Scientist: The target is holo-[acyl-carrier-protein] synthase from a Nitrospirota bacterium, and the site is a mostly helical surface bordered by strand residues.

Target sequence: MILGVGVDIVSNQRIEEAVQTFDAFLERIYTKDEIAYCYKRAKPYPSLAARFAAKEAMIKAIPSCEAIPMTEIEVVVEDNGQPSIQPGKTLKEELDKAGATAVHLSISHEKSYSVAYIVIEKTG

Starting minibinder, 63 residues: PPGETAEERSKRRMIKIFADLAVEQGRIDERVLRFLRSFLQDPSPIVRAFVRRQLRRARRAAQ

This is the structural model for those sequences.
């Protein structure tokens, strides 16, 4: 059963401008591991924008997560290259309260925009 | 807000993050002010109204 879905699209340039304006922006939104992963890319801003979109998509899928720090909604890349959500402690508690058993993430980039899609399941 | 697009929501989130950072610091960096003010001319009335509120909030915290 699907508990929620969320989709978000983010301008890569908007993320670049925000990052270049104020370094604290990065640390407010992204974990150290996310920053490290994105900056290994020749162009980090699509990867940063995609992760911003993933965090926003998660909030849309479960609106009670809006108060949770965005660093709690961590995107990790599996050994096979697939991105997924690694929830922080508080997000895990919210997901458990909602009865969520799986969180699915898909990410895509274009030159100007990045998009993320979240599906949250519960199984009976 | 009703009728808000995904772009409008993302802009409001960025605006709020910058305003929250300014409030937490108790002062406003000029670059942060310039970034926020760039949204005062946004084509979206939703975004324009939101950034005006966040600028007022950030300025009060810096007093």
């Amino acid at each position: 059963m699907i508990l929620g879905v969320g989709v978000d699209i983010v301008s890569n340039q908007r993320i670049e401008e925000a990052v270049q304006t104020f370094d604290a922006f990065l640390e407010r939104i992204y974990t150290k591991d996310e920053i490290a992963y994105c900056y290994k890319r020749a162009k980090p801003y699509p990867s940063l924008a995609a992760r911003f979109a993933a965090k926003e998509a998660m909030i849309k899928a479960i609106p009670s997560c809006e108060a949770i720090p965005m660093t709690e909604i961590e995107v990790v890349v599996e050994d096979n290259g697939q991105p997924s959500i690694q929830p922080g402690k508080t997000l895990k508690e919210e997901l458990d309260k909602a009865g969520a058993t799986a969180v699915h993430l898909s990410i895509s980039h274009e030159k100007s925009y990045s998009v993320a899609y979240i599906v949250i399941e519960k199984t009976g | 807000p009703p009728g808000e697009t995904a772009e409008e929501r993302s802009k409001r989130r960025m605006i709020k993050i910058f305003a929250d950072l300014a409030v937490e610091q108790g002062r406003i960096d000029e670059r942060v002010l310039r970034f926020l003010r760039s949204f005062l001319q946004d084509p979206s009335p939703i975004v324009r109204a939101f950034v005006r509120r966040q600028l007022r909030r950030a300025r009060r915290a810096a007093q």

How do they meet?

Colleague: The binder's first helix lays M14, I17, F18 and L21 across a hydrophobic patch that includes target F22, F25 and I29. Binder R13 and E24 form salt bridges with target E56 and R28, respectively, while the second helix adds contacts alongside. All structures and outcomes here are computed, with no binding measurements to back them.

Scientist: What happens with K11→L and M14→I, both in the binder's first helix?

Colleague: The pair is predicted to strengthen binding greatly. K11 sits near the similarly charged target R14, whereas L11 rests against that arginine, plausibly relieving repulsion. Binder M14 touches target R14, I15 and F25; I14 touches F25 and F52. Binder S10 loses its hydrogen bond to target D8. Neither change can be credited alone, and both enter the parent sequence, the base for further candidates.

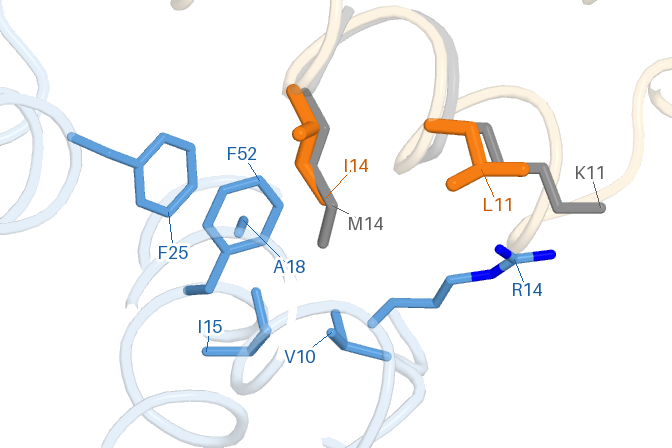
K11→L and M14→I, with old side chains gray, new ones orange, and target residues including R14, F25 and F52 blue. In every panel, a dashed line is a polar contact in that particular model; the discussion ignores those that don't recur across predictions.

Scientist: And I17→L, further along that helix?

Colleague: It is expected to reduce affinity sharply. I17 nestles against target F25, R28 and I29, but with leucine the binder cannot be placed reliably. Since the two side chains are similar in size and hydrophobicity, the position of the branch probably matters here.

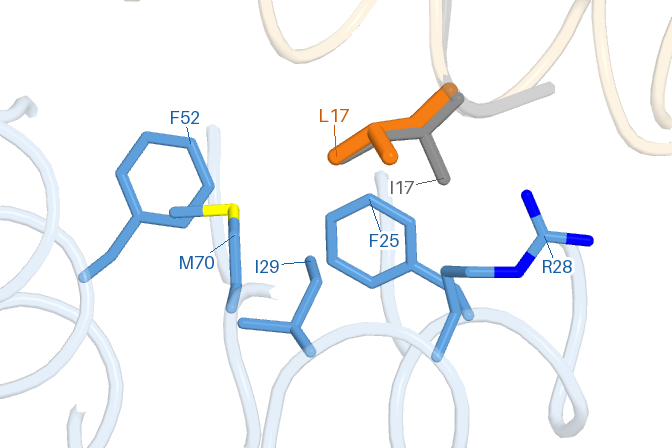
I17→L beside target F25, R28 and I29.

Scientist: What about F39→I in the second helix?

Colleague: Predicted binding is about the same. F39 only grazes target R14, and isoleucine makes no lasting contact, so there seems little to lose. The parent sequence keeps F39.

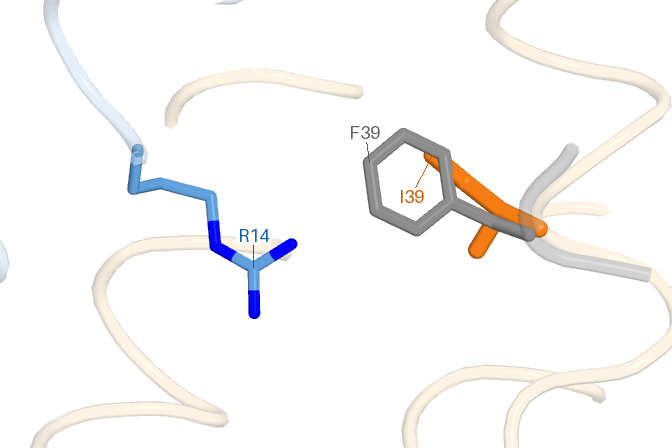
F39→I near target R14.

Scientist: Suppose E24→T in the first helix comes with F35→W in the second?

Colleague: That is computed to be highly unfavorable. Threonine cannot keep E24's salt bridge to target R28, and tryptophan may crowd target E17, A18 and T21, where F35 lies. No dependable bound structure emerges, and either change could be responsible.

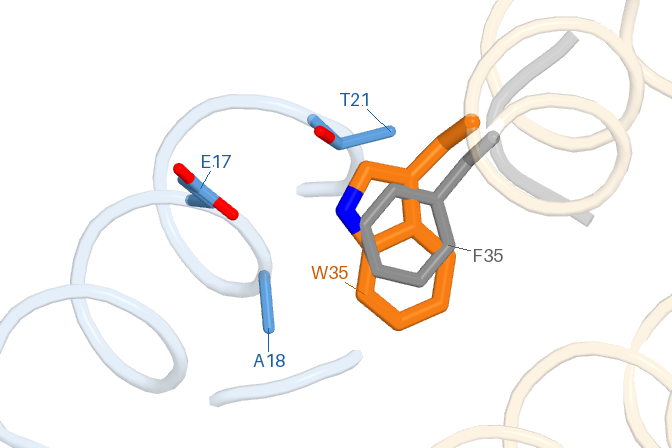
F35→W beside target E17, A18 and T21.

Scientist: How does E7→M, early in the first helix, fare?

Colleague: It is predicted to weaken binding. A salt bridge with target R14 gives way to nonpolar contact with target Y113, apparently a poor trade.

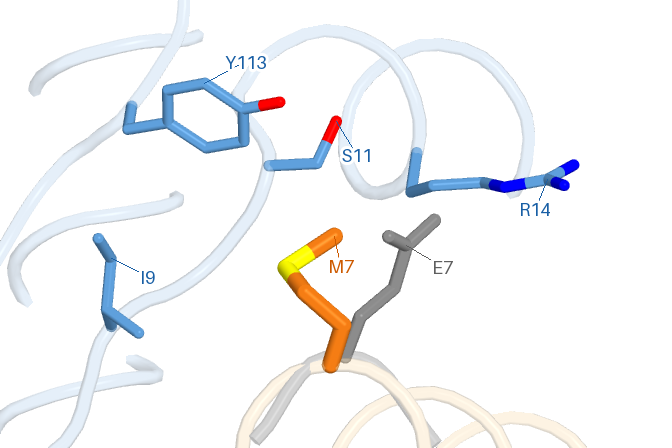
E7→M near target R14 and Y113.

Scientist: What do R9→L and I17→K do in that helix?

Colleague: Together they are expected to reduce affinity severely, leaving no trustworthy complex. R9 pairs with target E56 and leans on K60 despite their like charges; leucine cannot form that salt bridge. Lysine at binder position 17 would bring charge against hydrophobic target F25 and I29. Both could hurt.

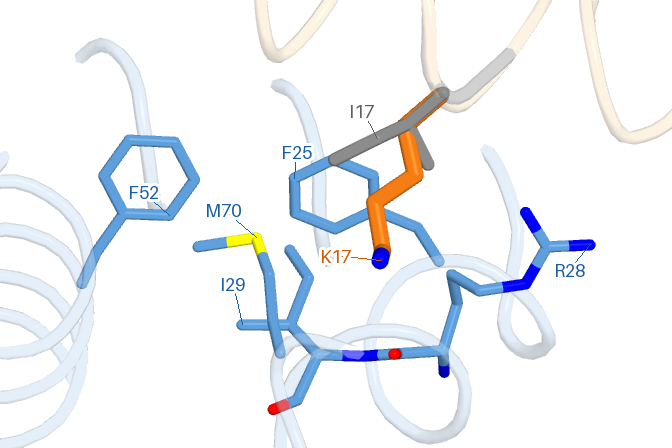
I17→K laid onto the parent's pose, with target F25, R28 and I29.

Scientist: And I14→T with E24→D, also in the first helix?

Colleague: This candidate is computed to be very unfavorable, and its placement is uncertain. Threonine puts a hydroxyl where I14 meets target F25 and F52. Aspartate retains E24's charge but may be too short to reach target R28. Their effects cannot be separated.

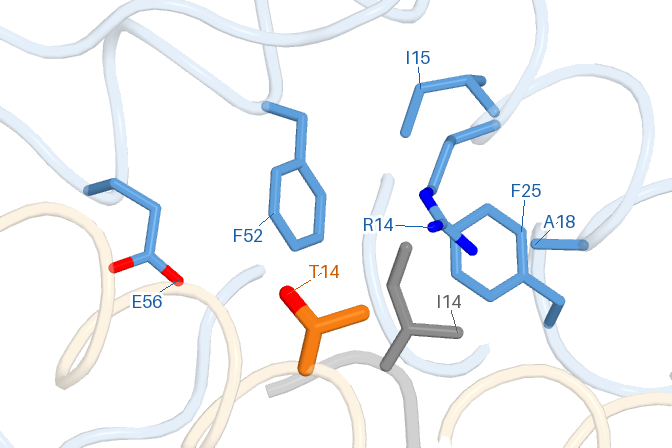
I14→T beside target I15, F25 and F52.

Scientist: What about L21→N in the first helix and D29→F in the following loop?

Colleague: They are predicted to weaken binding greatly. L21 lies against target A24 and R28, and D29 against target F22. The candidate has no credible docking arrangement, so it is only an inference that asparagine sacrifices useful nonpolar contact or that phenylalanine disturbs the loop.

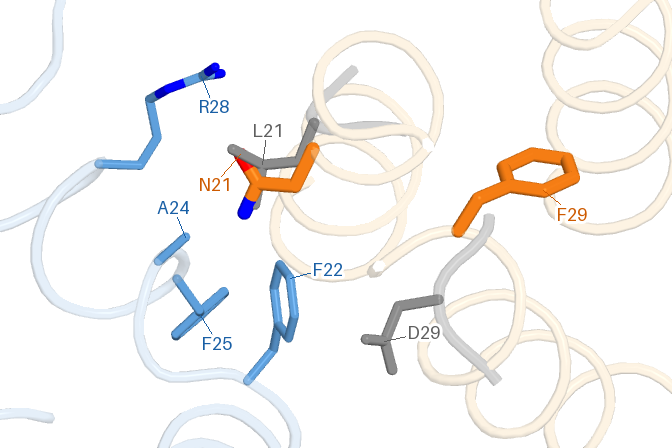
L21→N and D29→F laid onto the parent's pose, with target F22, A24, F25 and R28.

Scientist: How about D20→G in the first helix, plus F35→M?

Colleague: The combination is expected to reduce affinity steeply, with no reliable binding mode. D20 merely brushes target R28, but glycine may loosen the helix. Methionine removes the flat ring that F35 presents to target E17, A18 and T21, another possible cost.

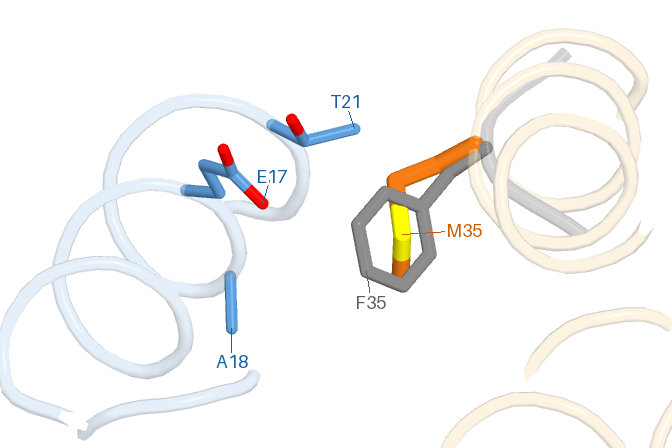
F35→M beside target E17, A18 and T21.

Scientist: What comes of I46→R and R53→S in the third helix?

Colleague: They are expected to enhance affinity, and both join the parent sequence. Neither position touches the target consistently, before or after. Binder R12 gains a salt bridge to target E66, but the contacts do not explain how these changes would cause that.

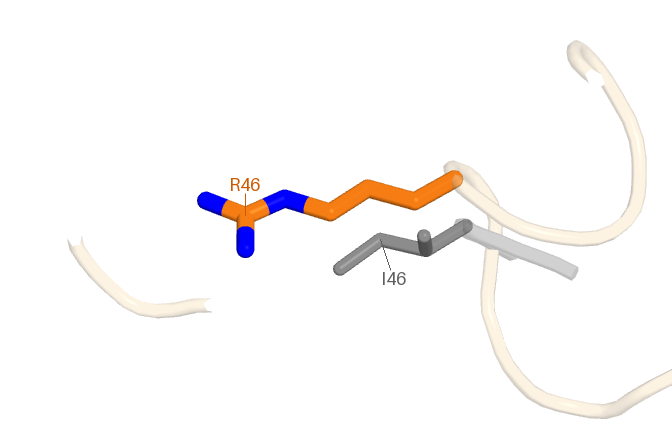
I46→R, with no target residue close enough to draw.

Scientist: And R13→N in the first helix with R31→Y in the second?

Colleague: That pair is computed to be strongly unfavorable, and the bound geometry is unresolved. R13 stretches along target F52 and M70 and pairs with E56, whereas R31 only skims target T21 and F22. Short, neutral asparagine is the likelier culprit, though its effect is not isolated.

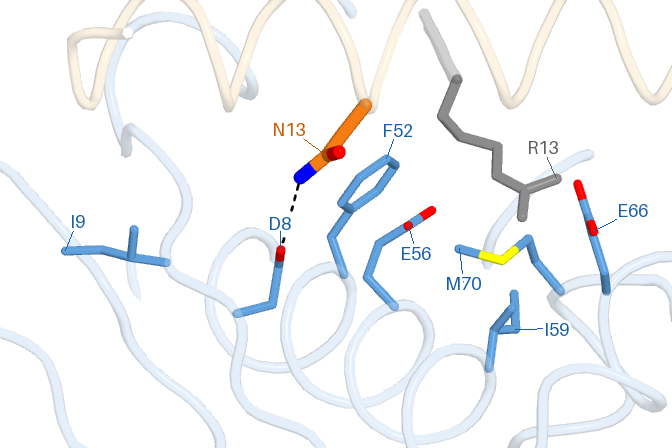
R13→N near target F52, E56 and M70.

Scientist: What about R9→H and F18→W in the first helix?

Colleague: These are predicted to weaken binding substantially. Histidine reduces the salt bridge with target E56 to a hydrogen bond. Tryptophan retains F18's contacts with target A18, T21, F22 and F25, but binder L21 loses target F22, and binder R13 leaves target F52 and M70 while gaining E66. Weaker charge pairing or extra bulk may unsettle the helix.

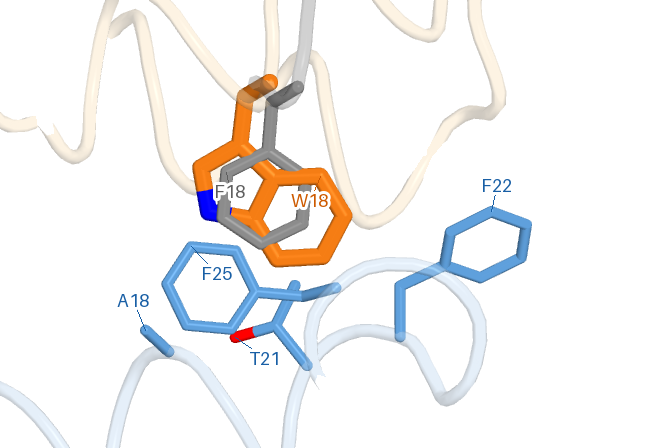
F18→W among target A18, T21, F22 and F25.

Scientist: How does L11→Q compare?

Colleague: It is expected to reduce affinity. Glutamine hydrogen-bonds to target R14 where leucine rests against it. Meanwhile binder R12 loses target E66, and binder R13 loses target F52 and M70. Nonpolar contact seems to suit this position better than a hydrogen bond, for which water competes.

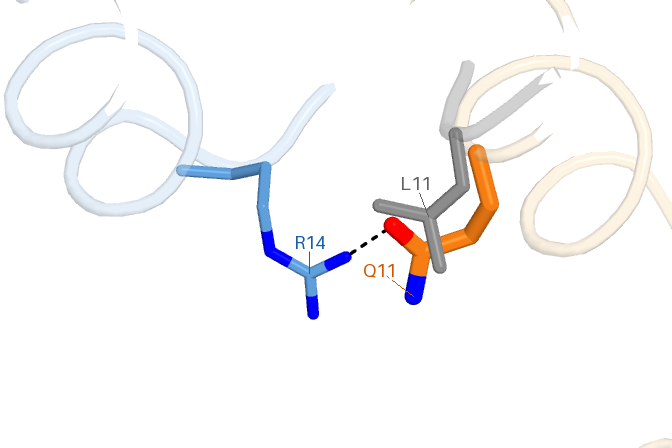
L11→Q beside target R14.

Scientist: And A58→L in the third helix?

Colleague: That change is computed to be favorable and enters the parent sequence. Neither residue has a persistent target contact. Elsewhere, binder E7 switches from target R14 to Y113, and binder S10 gains a hydrogen bond to the backbone of target I9, while binder R12 and R13 lose target E66 and F52, respectively. Leucine might adjust the binder's own packing, but the cause is unclear.

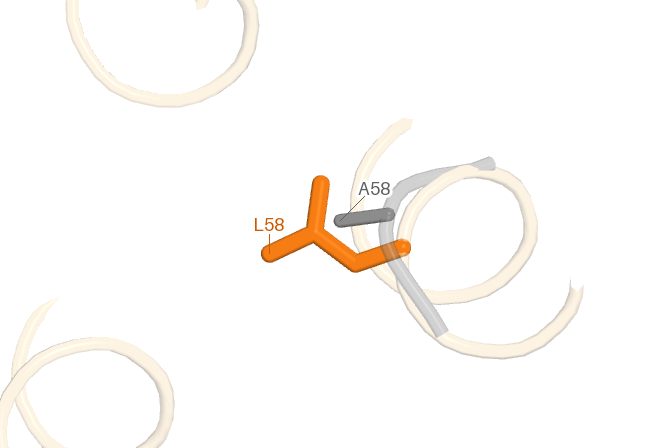
A58→L, with the old binder laid onto the new pose and no target residue close enough to draw.

Scientist: What if R9→L accompanies A22→K in the first helix?

Colleague: The two are predicted to weaken binding drastically, and the binder finds no convincing position. Leucine again removes R9's salt bridge to target E56. Binder A22 scarcely reaches target F22, and a long, charged lysine may fit poorly there.

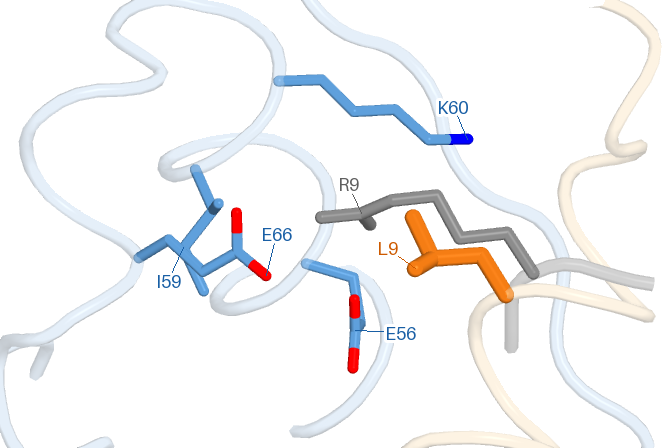
R9→L near target E56 and K60.

Scientist: What does F18→M do on its own?

Colleague: Expected affinity is essentially unchanged. Methionine covers the same target residues, A18, T21, F22 and F25, suggesting that hydrophobic coverage matters more here than an aromatic ring. The parent sequence retains F18.

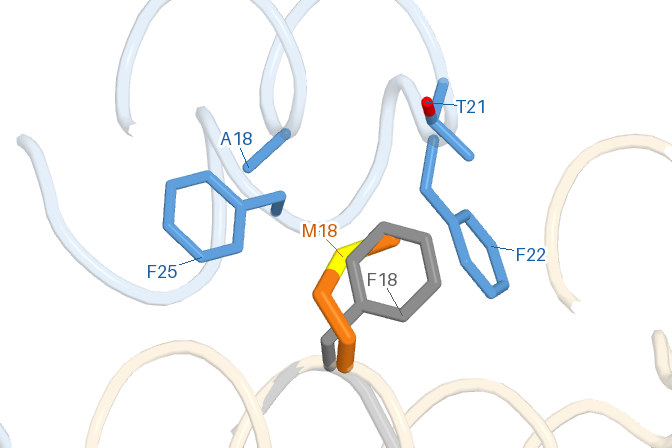
F18→M among target A18, T21, F22 and F25.

Scientist: And R9→D with L21→M?

Colleague: This candidate is computed to be markedly unfavorable. Aspartate forms a salt bridge with target K60 in place of arginine's with E56. Methionine preserves L21's contacts with target F22, A24, F25 and R28. Binder E7 and I14 also lose target Y113 and I15, respectively. The charge reversal looks more suspect, although methionine may contribute.

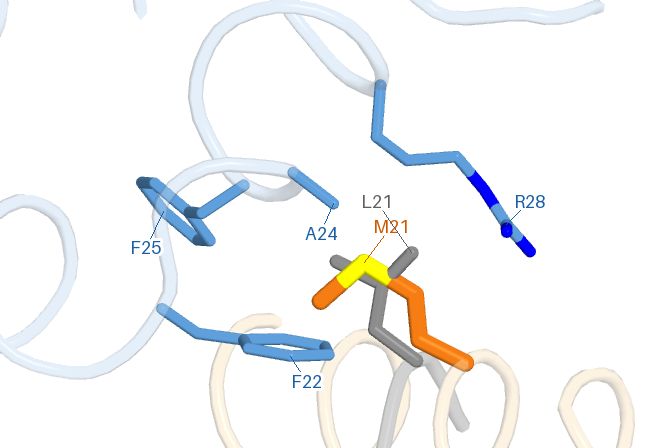
L21→M beside target F22, A24, F25 and R28.

Scientist: How about S10→H and F18→L in the first helix?

Colleague: They are expected to reduce affinity greatly. Histidine keeps serine's hydrogen bonds to target D8 and the I9 backbone, and also presses against D8, V10, F52 and E56. Leucine holds target F22 and F25 but loses A18 and T21. Crowding at binder position 10, thinner coverage at 18, or both could outweigh the added contacts.

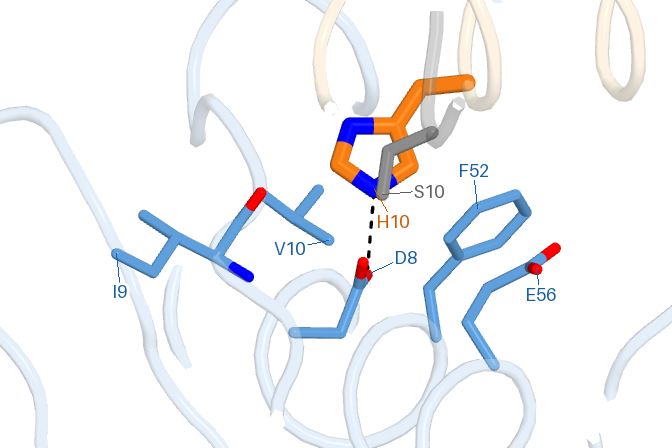
S10→H beside target D8, I9, V10, F52 and E56.

Scientist: Which design comes out best overall?

Colleague: The one carrying K11→L, M14→I, I46→R, R53→S and A58→L. Together these are predicted to strengthen binding greatly over the start, with a confidently modelled interface.

Final sequence: PPGETAEERSLRRIIKIFADLAVEQGRIDERVLRFLRSFLQDPSPRVRAFVRSQLRRLRRAAQ

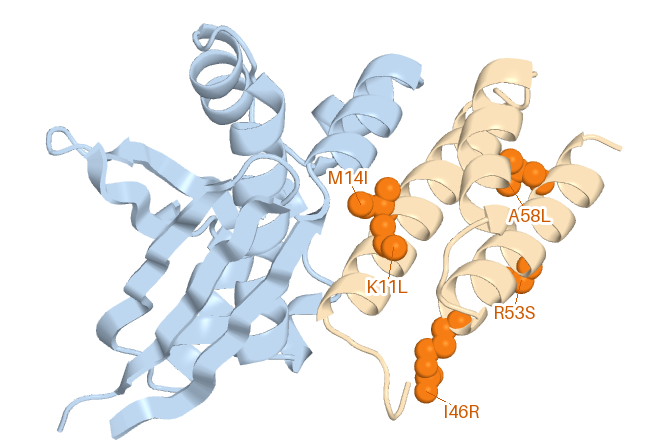
The final complex, with the target pale blue, the binder pale orange, and side chains that differ from the start as orange spheres.

Scientist: So what does this target want from a binder?

Colleague: The predictions favor a helix with a closely fitted hydrophobic face: binder I14, I17, F18 and L21 over the patch around target F22, F25 and F52. Binder position 17 prefers isoleucine to leucine, position 18 accepts phenylalanine or methionine, and position 11 prefers leucine to glutamine beside target R14.

Around that face, they favor binder R9 and R13 paired with target E56, binder E24 with target R28, a small S10 near target D8, and glutamate over methionine at binder position 7. In the second helix, F35 covers target E17 and A18, while binder position 39 tolerates isoleucine. The third helix can matter without touching the target.

They discourage polar side chains in the hydrophobic face, loss of the flanking salt bridges, and extra bulk at binder positions 10, 18 and 35, though those cautions rest mostly on paired changes.